# Shaping an antibody Fv against a Bordetella protein

A lone histidine, near the end of a helix, stands out in the surface studied here. The target is a carboxymuconolactone decarboxylase family protein from an unclassified Bordetella, possibly one domain of it. Every structure and every shift in binding below comes from computation rather than measurement.

Target: MNRGNSQPVLEAMRSEFPFLADATEAYALGDVWGRTVLDDRTRQIAAVAAFAAMGETGMMSVHAGYALNIGVPAEELKEAIYLVTVTSGFPPAIAASQALSKVIAQHAVTPGGKQK

Starting antibody Fv: VH: QVQLQQSDAELVKPGASVKISCKASGYDLTEYASHWAKQKPEQGLEWIGYISAAADLTKYNEKFKGKATLTADKSSSTAYMQLNSLTSEDSAVYFCKRTGEYHWGQGTTLTVSS VL: DIQMTQSPASLSVSVGETVTITCRASENIGLQLAWYQQKQGKSPQLLVYAADDLADGVPSRFSGSGSGTQYSLKINSLQSEDFGSYYCQHSESQEWTFGGGTRLEIK

The two are predicted to dock like this:
Amino acid sequence: MNRGNSQPVLEAMRSEFPFLADATEAYALGDVWGRTVLDDRTRQIAAVAAFAAMGETGMMSVHAGYALNIGVPAEELKEAIYLVTVTSGFPPAIAASQALSKVIAQHAVTPGGKQK
Amino acid sequence: QVQLQQSDAELVKPGASVKISCKASGYDLTEYASHWAKQKPEQGLEWIGYISAAADLTKYNEKFKGKATLTADKSSSTAYMQLNSLTSEDSAVYFCKRTGEYHWGQGTTLTVSS
Amino acid sequence: DIQMTQSPASLSVSVGETVTITCRASENIGLQLAWYQQKQGKSPQLLVYAADDLADGVPSRFSGSGSGTQYSLKINSLQSEDFGSYYCQHSESQEWTFGGGTRLEIK
């Protein structure tokens, strides 16, 4: 489970929605992300694909950053986006590809998951 | 506070092997890949490779395949680089670096001398 | 393999001058370029990432620019603490490539 840095989306909502932030942290980050049947690489690639298919490029970008932090090659994340063309069509895949390109560029020179 | 503490300088003979350590503190070693770089005296930096225990990935610069072996120990929060069949060309300062923007290890000087 | 050609190899300048260091990639690297400063006997320190974004705590006299295959680091009003070595770095798919470095000496 990723326990290093606070999730940026979570921290942005903490002041106005403290219950939601606390519940997300305890359940999603603690209980769900702490499971071990999937290794961390598989889990992050799956999360990237799921958020990309939903059109949730903000959350997709967060998980793409986590994947790159643990050393997942950018090419594997691109392959996940390609699958979205089959599952959801080209519009969400194109949006995801644009967001992923930004994450890759930022990570290539400041890898670590911190926002700037 | 994130810190990467590397093992002490080494003086070794040609043909030997050496294992350089990089102990991580202030973060979870399994959340970030660990990279290694070589810097010969008064020369530039060369990337050696990286290891991620979390992703079960190790990747090497082609120049260092067979020369360097990267491992990591989650329980001690330490990444390792072993260098084999040492020659004078391996004399250099070796750095570890976490993925991220802040910190390199302090460097480990390796001197290979007959 | 992507090659990074950095120039000049060394430069001797006075405090207060403006310095430009360049880095040329053998192919388009899409802004995936960082600049580092290294003082003698120390580890490299990040100055610029994503070609033109300043790292935290870096003085505004430093700036990065460029696109495609051509990138530059500019230091305005050079200060005595700016001497040392400078490196560009490209990273793609977790693989890193460094430029040959520029030694900046202050006269």
């Amino acid at each position: 489970m990723n326990r290093g840095n606070s999730q940026p989306v979570l921290e942005a909502m903490r002041s106005e929605f403290p219950f939601l932030a606390d519940a997300t942290e305890a359940y999603a980050l603690g209980d769900v992300w702490g499971r071990t049947v999937l290794d961390d690489r598989t889990r992050q690639i799956a999360a990237v694909a799921a958020f990309a298919a939903m059109g949730e490029t903000g959350m997709m970008s967060v998980h793409a950053g986590y994947a790159l932090n643990i050393g997942v090659p950018a090419e594997e994340l691109k392959e996940a986006i390609y699958l979205v063309t089959v599952t959801s069509g080209f519009p969400p895949a194109i949006a995801a590809s644009q967001a992923l390109s930004k994450v890759i560029a930022q990570h290539a020179v400041t890898p670590g998951g911190k926002q700037k | 506070q994130v810190q990467l503490q590397q093992s002490d300088a080494e003086l070794v003979k040609p043909g030997a092997s050496v294992k350089i350590s990089c102990k991580a503190s202030g973060y979870d070693l399994t959340e970030y890949a660990s990279h290694w770089a070589k810097q010969k005296p008064e020369q530039g930096l060369e990337w050696i490779g990286y290891i991620s225990a979390a992703a079960d990935l190790t990747k090497y610069n082609e120049k260092f395949k067979g020369k360097a072996t990267l491992t990591a120990d989650k329980s001690s929060s330490t990444a390792y680089m072993q260098l084999n069949s040492l020659t004078s060309e391996d004399s250099a300062v070796y750095f570890c670096k976490r993925t991220g923007e802040y910190h390199w290890g302090q460097g480990t000087t390796l001197t290979v001398s007959s | 393999d992507i090659q990074m050609t950095q120039s000049p190899a060394s430069l001797s300048v006075s405090v207060g001058e403006t310095v430009t260091i360049t880095c040329r990639a053998s192919e388009n690297i899409g802004l995936q370029l960082a600049w580092y400063q290294q003082k003698q006997g120390k580890s490299p320190q990040l100055l610029v990432y994503a070609a033109d974004d300043l790292a935290d705590g870096v003085p505004s006299r430093f700036s990065g620019s460029g696109s495609g295959t051509q990138y530059s680091l500019k230091i305005n009003s050079l200060q005595s603490e700016d001497f040392g070595s400078y490196y560009c770095q490209h990273s793609e798919s977790q693989e890193w490539t460094f430029g040959g470095g520029t030694r900046l000496e202050i006269k």

Numbering runs sequentially along each chain, rather than by an antibody convention. Each trial modifies the working design, meaning the best one so far. The starting design has no reliably predicted position on the target.

## Trial 1: heavy-chain p.Asp28Asn + light-chain p.Leu33Tyr + p.Tyr49Leu

Q: Which direction does predicted binding move with these changes?

A: Nowhere; it stays about flat, and the working design is unchanged. CDR-H1 loses a charge, CDR-L1 gains an aromatic ring and the light-chain framework loses one. Neither version docks convincingly, so there are no contacts to compare.

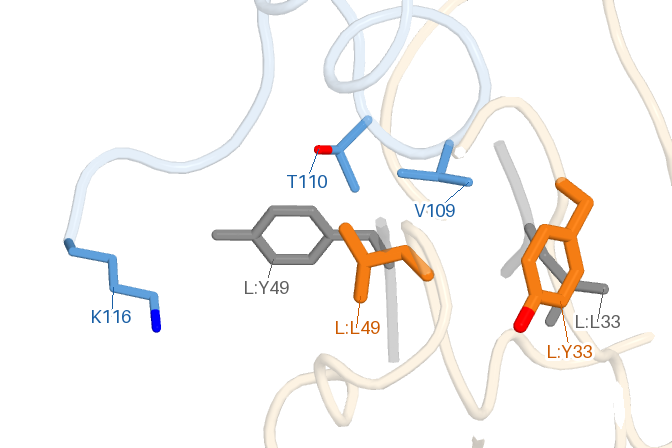
Light-chain p.Tyr49Leu + p.Leu33Tyr near target Val109, Thr110 and Lys116, with old side chains gray, new ones orange and target residues blue. Dashes in these pictures mark polar contacts in a single prediction; the description keeps to bonds found in a majority of the models.

## Trial 2: heavy-chain p.Tyr50Trp + light-chain p.Ser91Asp

Q: With this pair, is modelled binding tightened or loosened?

A: Loosened, by the look of it, so the pair is dropped. CDR-H2 receives a larger ring and CDR-L3 a negative charge. With the placement still uncertain, contacts cannot explain the decline.

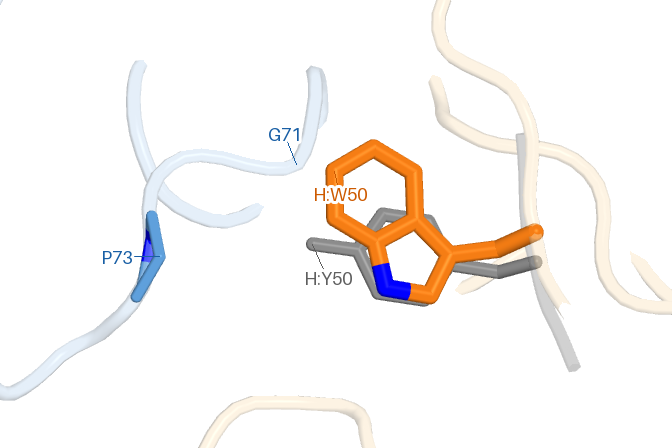
Heavy-chain p.Tyr50Trp near target Gly71 and Pro73.

## Trial 3: heavy-chain p.Tyr50Leu + light-chain p.Ala50Val

Q: Do these changes do anything to binding at all?

A: Yes, they are predicted to weaken it, and neither is kept. CDR-H2 loses a ring and its hydroxyl, while CDR-L2 gains a branched side chain. Again, no dependable pose shows why.

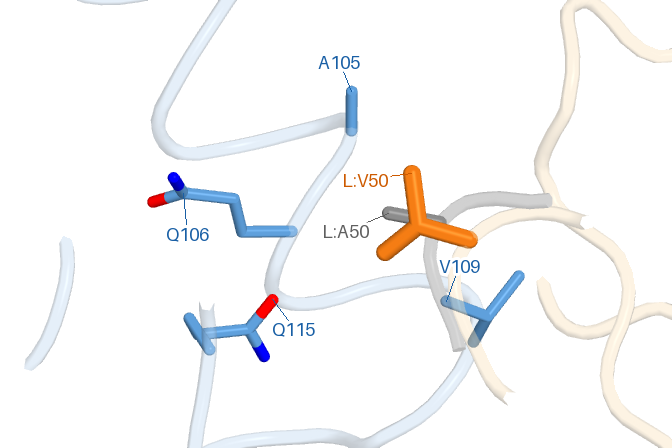
Light-chain p.Ala50Val near target Ala105, Gln106 and Val109.

## Trial 4: heavy-chain p.Gly100Ser + p.Glu101Ser + light-chain p.Gln32Ala

Q: Is this variant a gain, a loss or neutral for predicted binding?

A: A gain, and it becomes the working design. A credible pose now appears. In CDR-H3, Ser100 hydrogen-bonds to target Asn69 and rests against His107, while Ser101 grazes target Val109, Thr110 and Pro111. Ala32 in CDR-L1 makes no consistent contact. The new hydroxyl at 100 may anchor the loop, and shorter side chains at the other two positions may allow a closer approach, but their contributions cannot be separated.

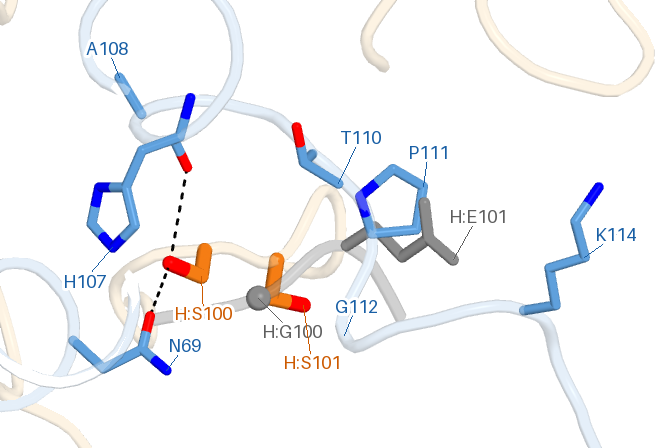
Heavy-chain p.Gly100Ser + p.Glu101Ser near target Asn69, His107, Thr110 and Pro111.

## Trial 5: light-chain p.Ala50Met + p.Glu92Leu

Q: In short, what is the expected effect of this pair on binding?

A: It is expected to diminish binding greatly and is discarded. In the working design, Ala50 in CDR-L2 sits against target Ala105, and Glu92 in CDR-L3 forms a salt bridge with target Lys78 while touching Ile104. The variant has no reliable pose. Methionine may crowd a close fit, and leucine cannot pair with lysine's charge.

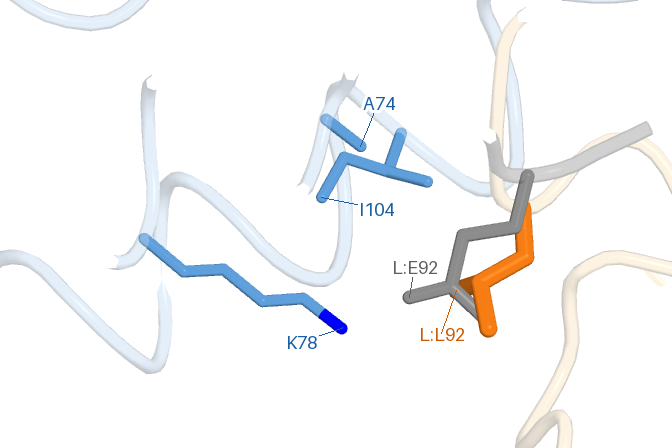
Light-chain p.Glu92Leu, laid onto the earlier design's pose, near target Ala74, Lys78 and Ile104.

## Trial 6: heavy-chain p.Ser52Gly + p.Ser100Asn

Q: True or false: this variant is predicted to bind less tightly than the working design?

A: False; it is predicted to bind more tightly and is carried forward. In CDR-H2, Gly52 gives up serine's hydrogen bond to the target Ile70 backbone. Asn100 stays against target His107 but loses the bond to Asn69. Elsewhere, heavy-chain Leu57 meets target Val72 and light-chain Gln94 meets Leu68, while a few other contacts lapse. The changed residues' contacts do not explain the gain, though the loops may settle differently.

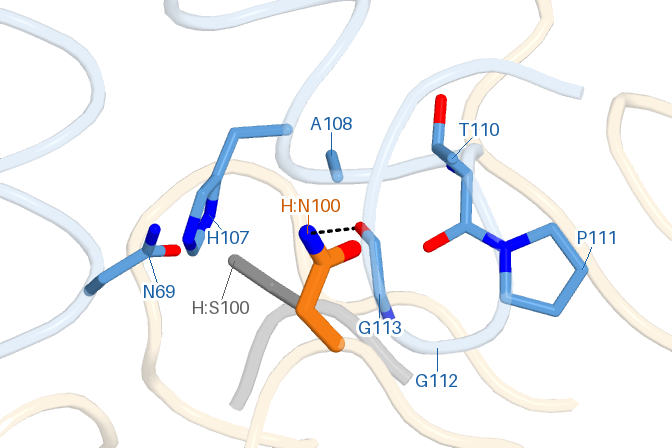
Heavy-chain p.Ser100Asn near target Asn69, His107, Ala108 and Thr110.

## Trial 7: heavy-chain p.Gly52Ser + p.Thr99Phe + p.Tyr102Pro

Q: Which way does predicted binding move with these changes?

A: Sharply downward, so the working design stands. Ser52 restores the bond to the target Ile70 backbone. In CDR-H3, Phe99 reaches target Leu68 and His107 as well as threonine's partner, Asn69. Pro102, however, only brushes target Pro111, which tyrosine lay against, and heavy-chain Leu57 leaves target Gly71 and Val72. Phenylalanine's bulk or proline's rigid backbone may distort the loop.

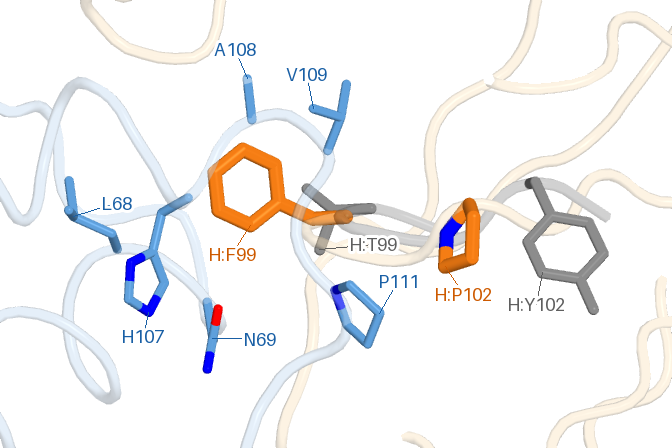
Heavy-chain p.Thr99Phe + p.Tyr102Pro near target Leu68, Asn69, His107 and Pro111.

## Trial 8: heavy-chain p.Ala33Ser + light-chain p.Ser91Thr

Q: Does this pair tighten or loosen modelled binding?

A: It appears to loosen it and is not kept. Ser33 in CDR-H1 retains alanine's backbone-to-backbone hydrogen bond with target Asn69. Thr91 in CDR-L3 skims target Val109 as well as Ala108, and light-chain Gln94 moves from target Leu68 to Pro73. These small differences offer no clear explanation.

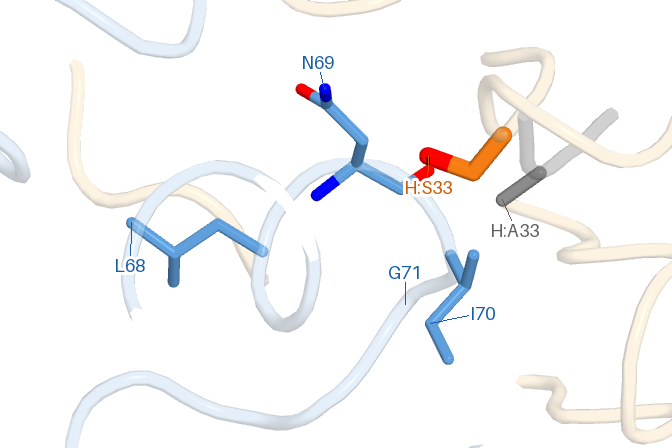
Heavy-chain p.Ala33Ser near target Leu68, Asn69, Ile70 and Gly71.

## Trial 9: heavy-chain p.Ala54Arg + light-chain p.Glu92Trp

Q: Does this pair affect binding at all?

A: Yes, it is predicted to strengthen it, giving a new working design. Arg54 in CDR-H2 keeps alanine's contacts with target Asp40 and Ile70 and adds a salt bridge to Asp40. Glu92 has no stable contact by this stage, whereas Trp92 lies against target Lys78, Ser101 and Ile104. A broad ring can cover both isoleucine and lysine's hydrocarbon stem, so either change could help.

Heavy-chain Lys97 and Asn100 also gain hydrogen bonds to the backbone of target Ala108 and His107, respectively, while light-chain Gln94 loses its bonds to the target backbone.

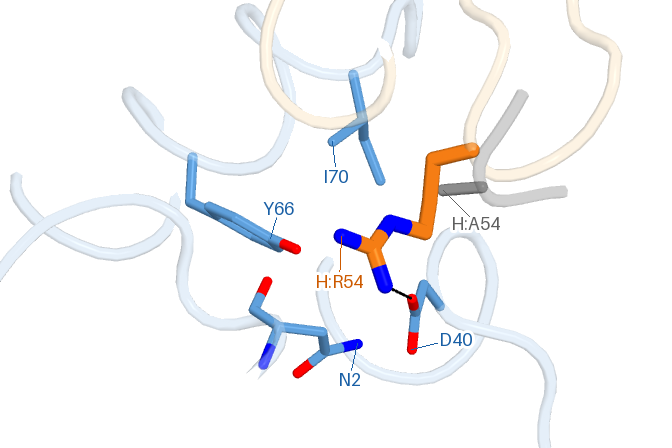
Heavy-chain p.Ala54Arg near target Asp40, Tyr66 and Ile70.

## Trial 10: heavy-chain p.Lys97Asn + light-chain p.Leu31Gln

Q: For predicted binding, should this variant be labelled gain, loss or neutral?

A: A large loss, and it is set aside. Lys97 in CDR-H3 hydrogen-bonds to the target Ala108 backbone, which Asn97 is probably too short to reach. Heavy-chain Asn100 also loses a bond to the target His107 backbone. Gln31 in CDR-L1 only grazes target Ala105, as leucine does, so suspicion falls mainly on the heavy-chain change.

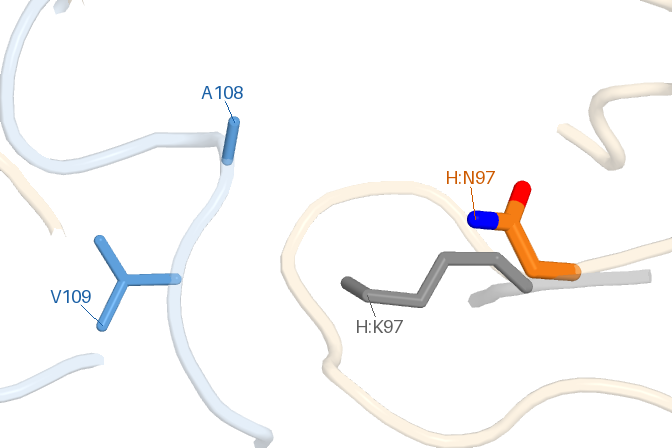
Heavy-chain p.Lys97Asn near target Ala108 and Val109.

## Trial 11: heavy-chain p.Tyr50Asn + p.Leu57Val + light-chain p.Ser91Asn

Q: Briefly, what effect on binding is expected from these changes?

A: They are expected to diminish it and are dropped. In CDR-H2, Tyr50 covers target Gly71 and hydrogen-bonds to its backbone; Asn50 does neither. Val57 keeps target Arg41 but exchanges Gly71 and Val72 for Pro73. Light-chain Asn91 gains a bond to the target Ile104 backbone, yet heavy-chain Lys97 and Asn100 lose bonds to target Ala108 and His107. The shorter CDR-H2 side chains probably cradle the target loop less well.

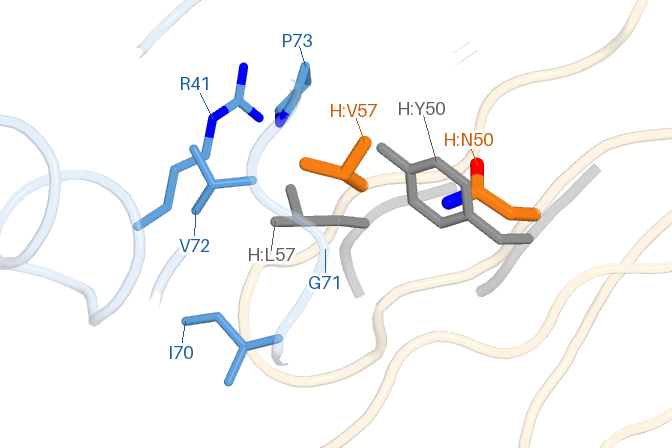
Heavy-chain p.Leu57Val + p.Tyr50Asn near target Arg41, Gly71, Val72 and Pro73.

## Trial 12: light-chain p.Ala50Phe + p.Ser93Arg

Q: True or false: modelled binding is weaker for this variant than for the working design?

A: True, much weaker, so it goes no further. Phe50 extends beyond target Ala105 to Gln106 and Lys116. Arg93 in CDR-L3 brushes target Ile104, where serine brushes Glu75. Meanwhile, light-chain Ala32 loses target Ile104 and light-chain Trp92 no longer packs against Lys78. The added bulk may push the light chain out of register with the helix.

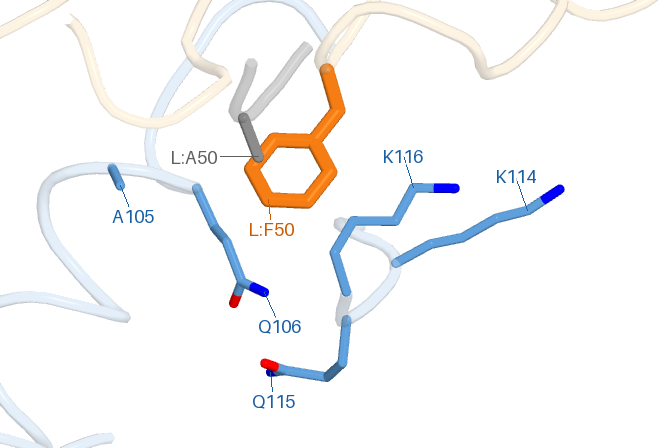
Light-chain p.Ala50Phe near target Ala105, Gln106 and Lys116.

## Trial 13: heavy-chain p.Gly52Ser + light-chain p.Trp92Asp + p.Glu95Met

Q: Where does predicted binding go with these changes?

A: Downward, and the working design stays. Asp92 only skims target Ala74 and Ile104, giving up tryptophan's broad contact without forming a salt bridge to Lys78. Position 95 in CDR-L3 has no lasting contact either way. Ser52 again bonds to the target Ile70 backbone, but heavy-chain Leu57 loses target Arg41 and Val72, and heavy-chain Arg54 ends up near the like-charged target Arg3. Lost packing and repulsion may both contribute.

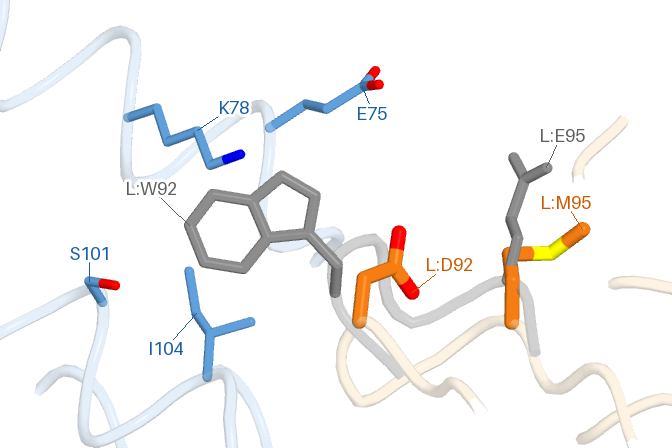
Light-chain p.Trp92Asp + p.Glu95Met near target Glu75, Lys78, Ser101 and Ile104.

## Trial 14: heavy-chain p.Asn100Leu + p.Ser101Glu + light-chain p.Leu33Glu

Q: Is modelled binding tightened or loosened by these changes?

A: Greatly loosened, it seems, and none is kept. Asn100 hydrogen-bonds to the backbone of target His107, Ala108 and Thr110. Leu100 touches His107 and Thr110 but makes none of those bonds. Glu101 gains a backbone bond with target Pro111, while Glu33 in CDR-L1 loses leucine's faint contact with target Ala105. The pose shifts, and heavy-chain Lys97 releases target Ala108. Losing asparagine's polar amide is one plausible cause.

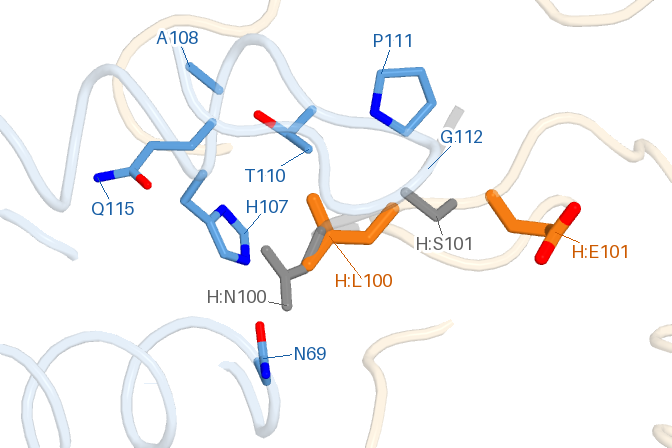
Heavy-chain p.Asn100Leu + p.Ser101Glu near target Asn69, His107, Thr110 and Pro111.

## Trial 15: heavy-chain p.Tyr32Pro + light-chain p.Tyr49Asp

Q: Does this pair make any difference to binding?

A: Yes, it is predicted to weaken it severely and is discarded. Tyr32 in CDR-H1 leans on target Asn69, and framework Tyr49 lies against target Gln106 and Thr110. Without them, no trustworthy pose remains. Neither replacement offers a ring's flat surface, and proline may also bend the loop.

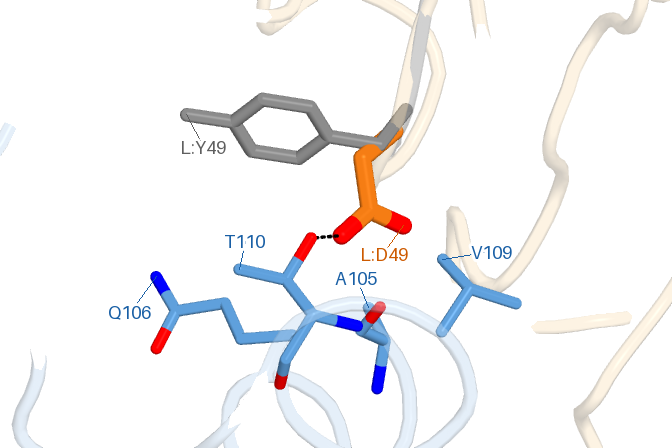
Light-chain p.Tyr49Asp near target Ala105, Gln106, Val109 and Thr110.

## Trial 16: heavy-chain p.Arg54Tyr + p.Lys97Arg + p.Tyr102Trp

Q: Gain, loss or neutral: how does this variant's predicted binding compare?

A: A large loss, so the working design holds. Tyr54 still touches target Asp40 and Ile70 but replaces the salt bridge with a hydrogen bond. Arg97 preserves the bond to the target Ala108 backbone. Trp102 merely grazes target Val109 and Thr110, losing tyrosine's fit against Thr110 and Pro111. The missing charge pair and poorer CDR-H3 packing may both matter.

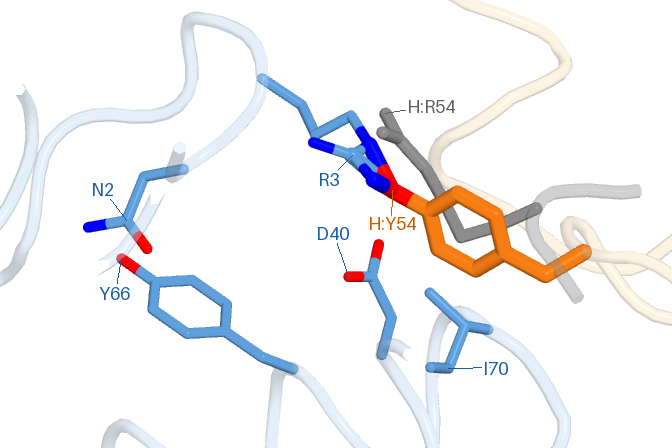
Heavy-chain p.Arg54Tyr near target Asp40, Tyr66 and Ile70.

## The resulting design

The best design overall comes from trial 9. It carries heavy-chain p.Ser52Gly + p.Ala54Arg + p.Gly100Asn + p.Glu101Ser and light-chain p.Gln32Ala + p.Glu92Trp. Its predicted binding is far better than the start's, with moderate confidence in the interface.

Final sequence: VH: QVQLQQSDAELVKPGASVKISCKASGYDLTEYASHWAKQKPEQGLEWIGYIGARADLTKYNEKFKGKATLTADKSSSTAYMQLNSLTSEDSAVYFCKRTNSYHWGQGTTLTVSS VL: DIQMTQSPASLSVSVGETVTITCRASENIGLALAWYQQKQGKSPQLLVYAADDLADGVPSRFSGSGSGTQYSLKINSLQSEDFGSYYCQHSWSQEWTFGGGTRLEIK

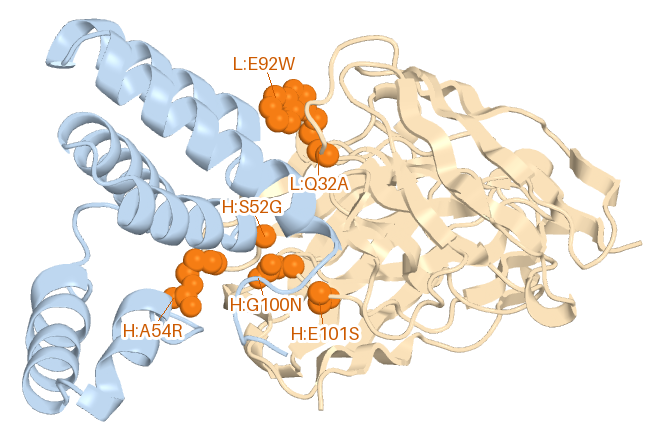
The whole final complex, with the target pale blue, the binder pale orange and side chains that differ from the start as orange spheres.

## What this target wants

No change is tested alone, so these preferences are inferences.

Around target Asn69 to Val72, the predictions favor heavy-chain tyrosines at 32 and 50, small residues at 33 and 52, and leucine at 57. Beside this patch, a positive side chain at heavy-chain 54 pairs with target Asp40.

From target His107 to Pro111, they favor hydrogen bonds to exposed backbone, supplied by heavy-chain Lys97 and Asn100, with a small Ser101 and the ring of Tyr102 alongside.

Along the helix from target Ser101 to Val109, they favor light-chain alanines at 32 and 50, flanked by aromatic Tyr49 and Trp92.

The predictions argue against enlarging light-chain Ala50 or Ser91, replacing heavy-chain Tyr50, putting proline in place of a contacting tyrosine, or giving up backbone hydrogen bonds for hydrophobic bulk.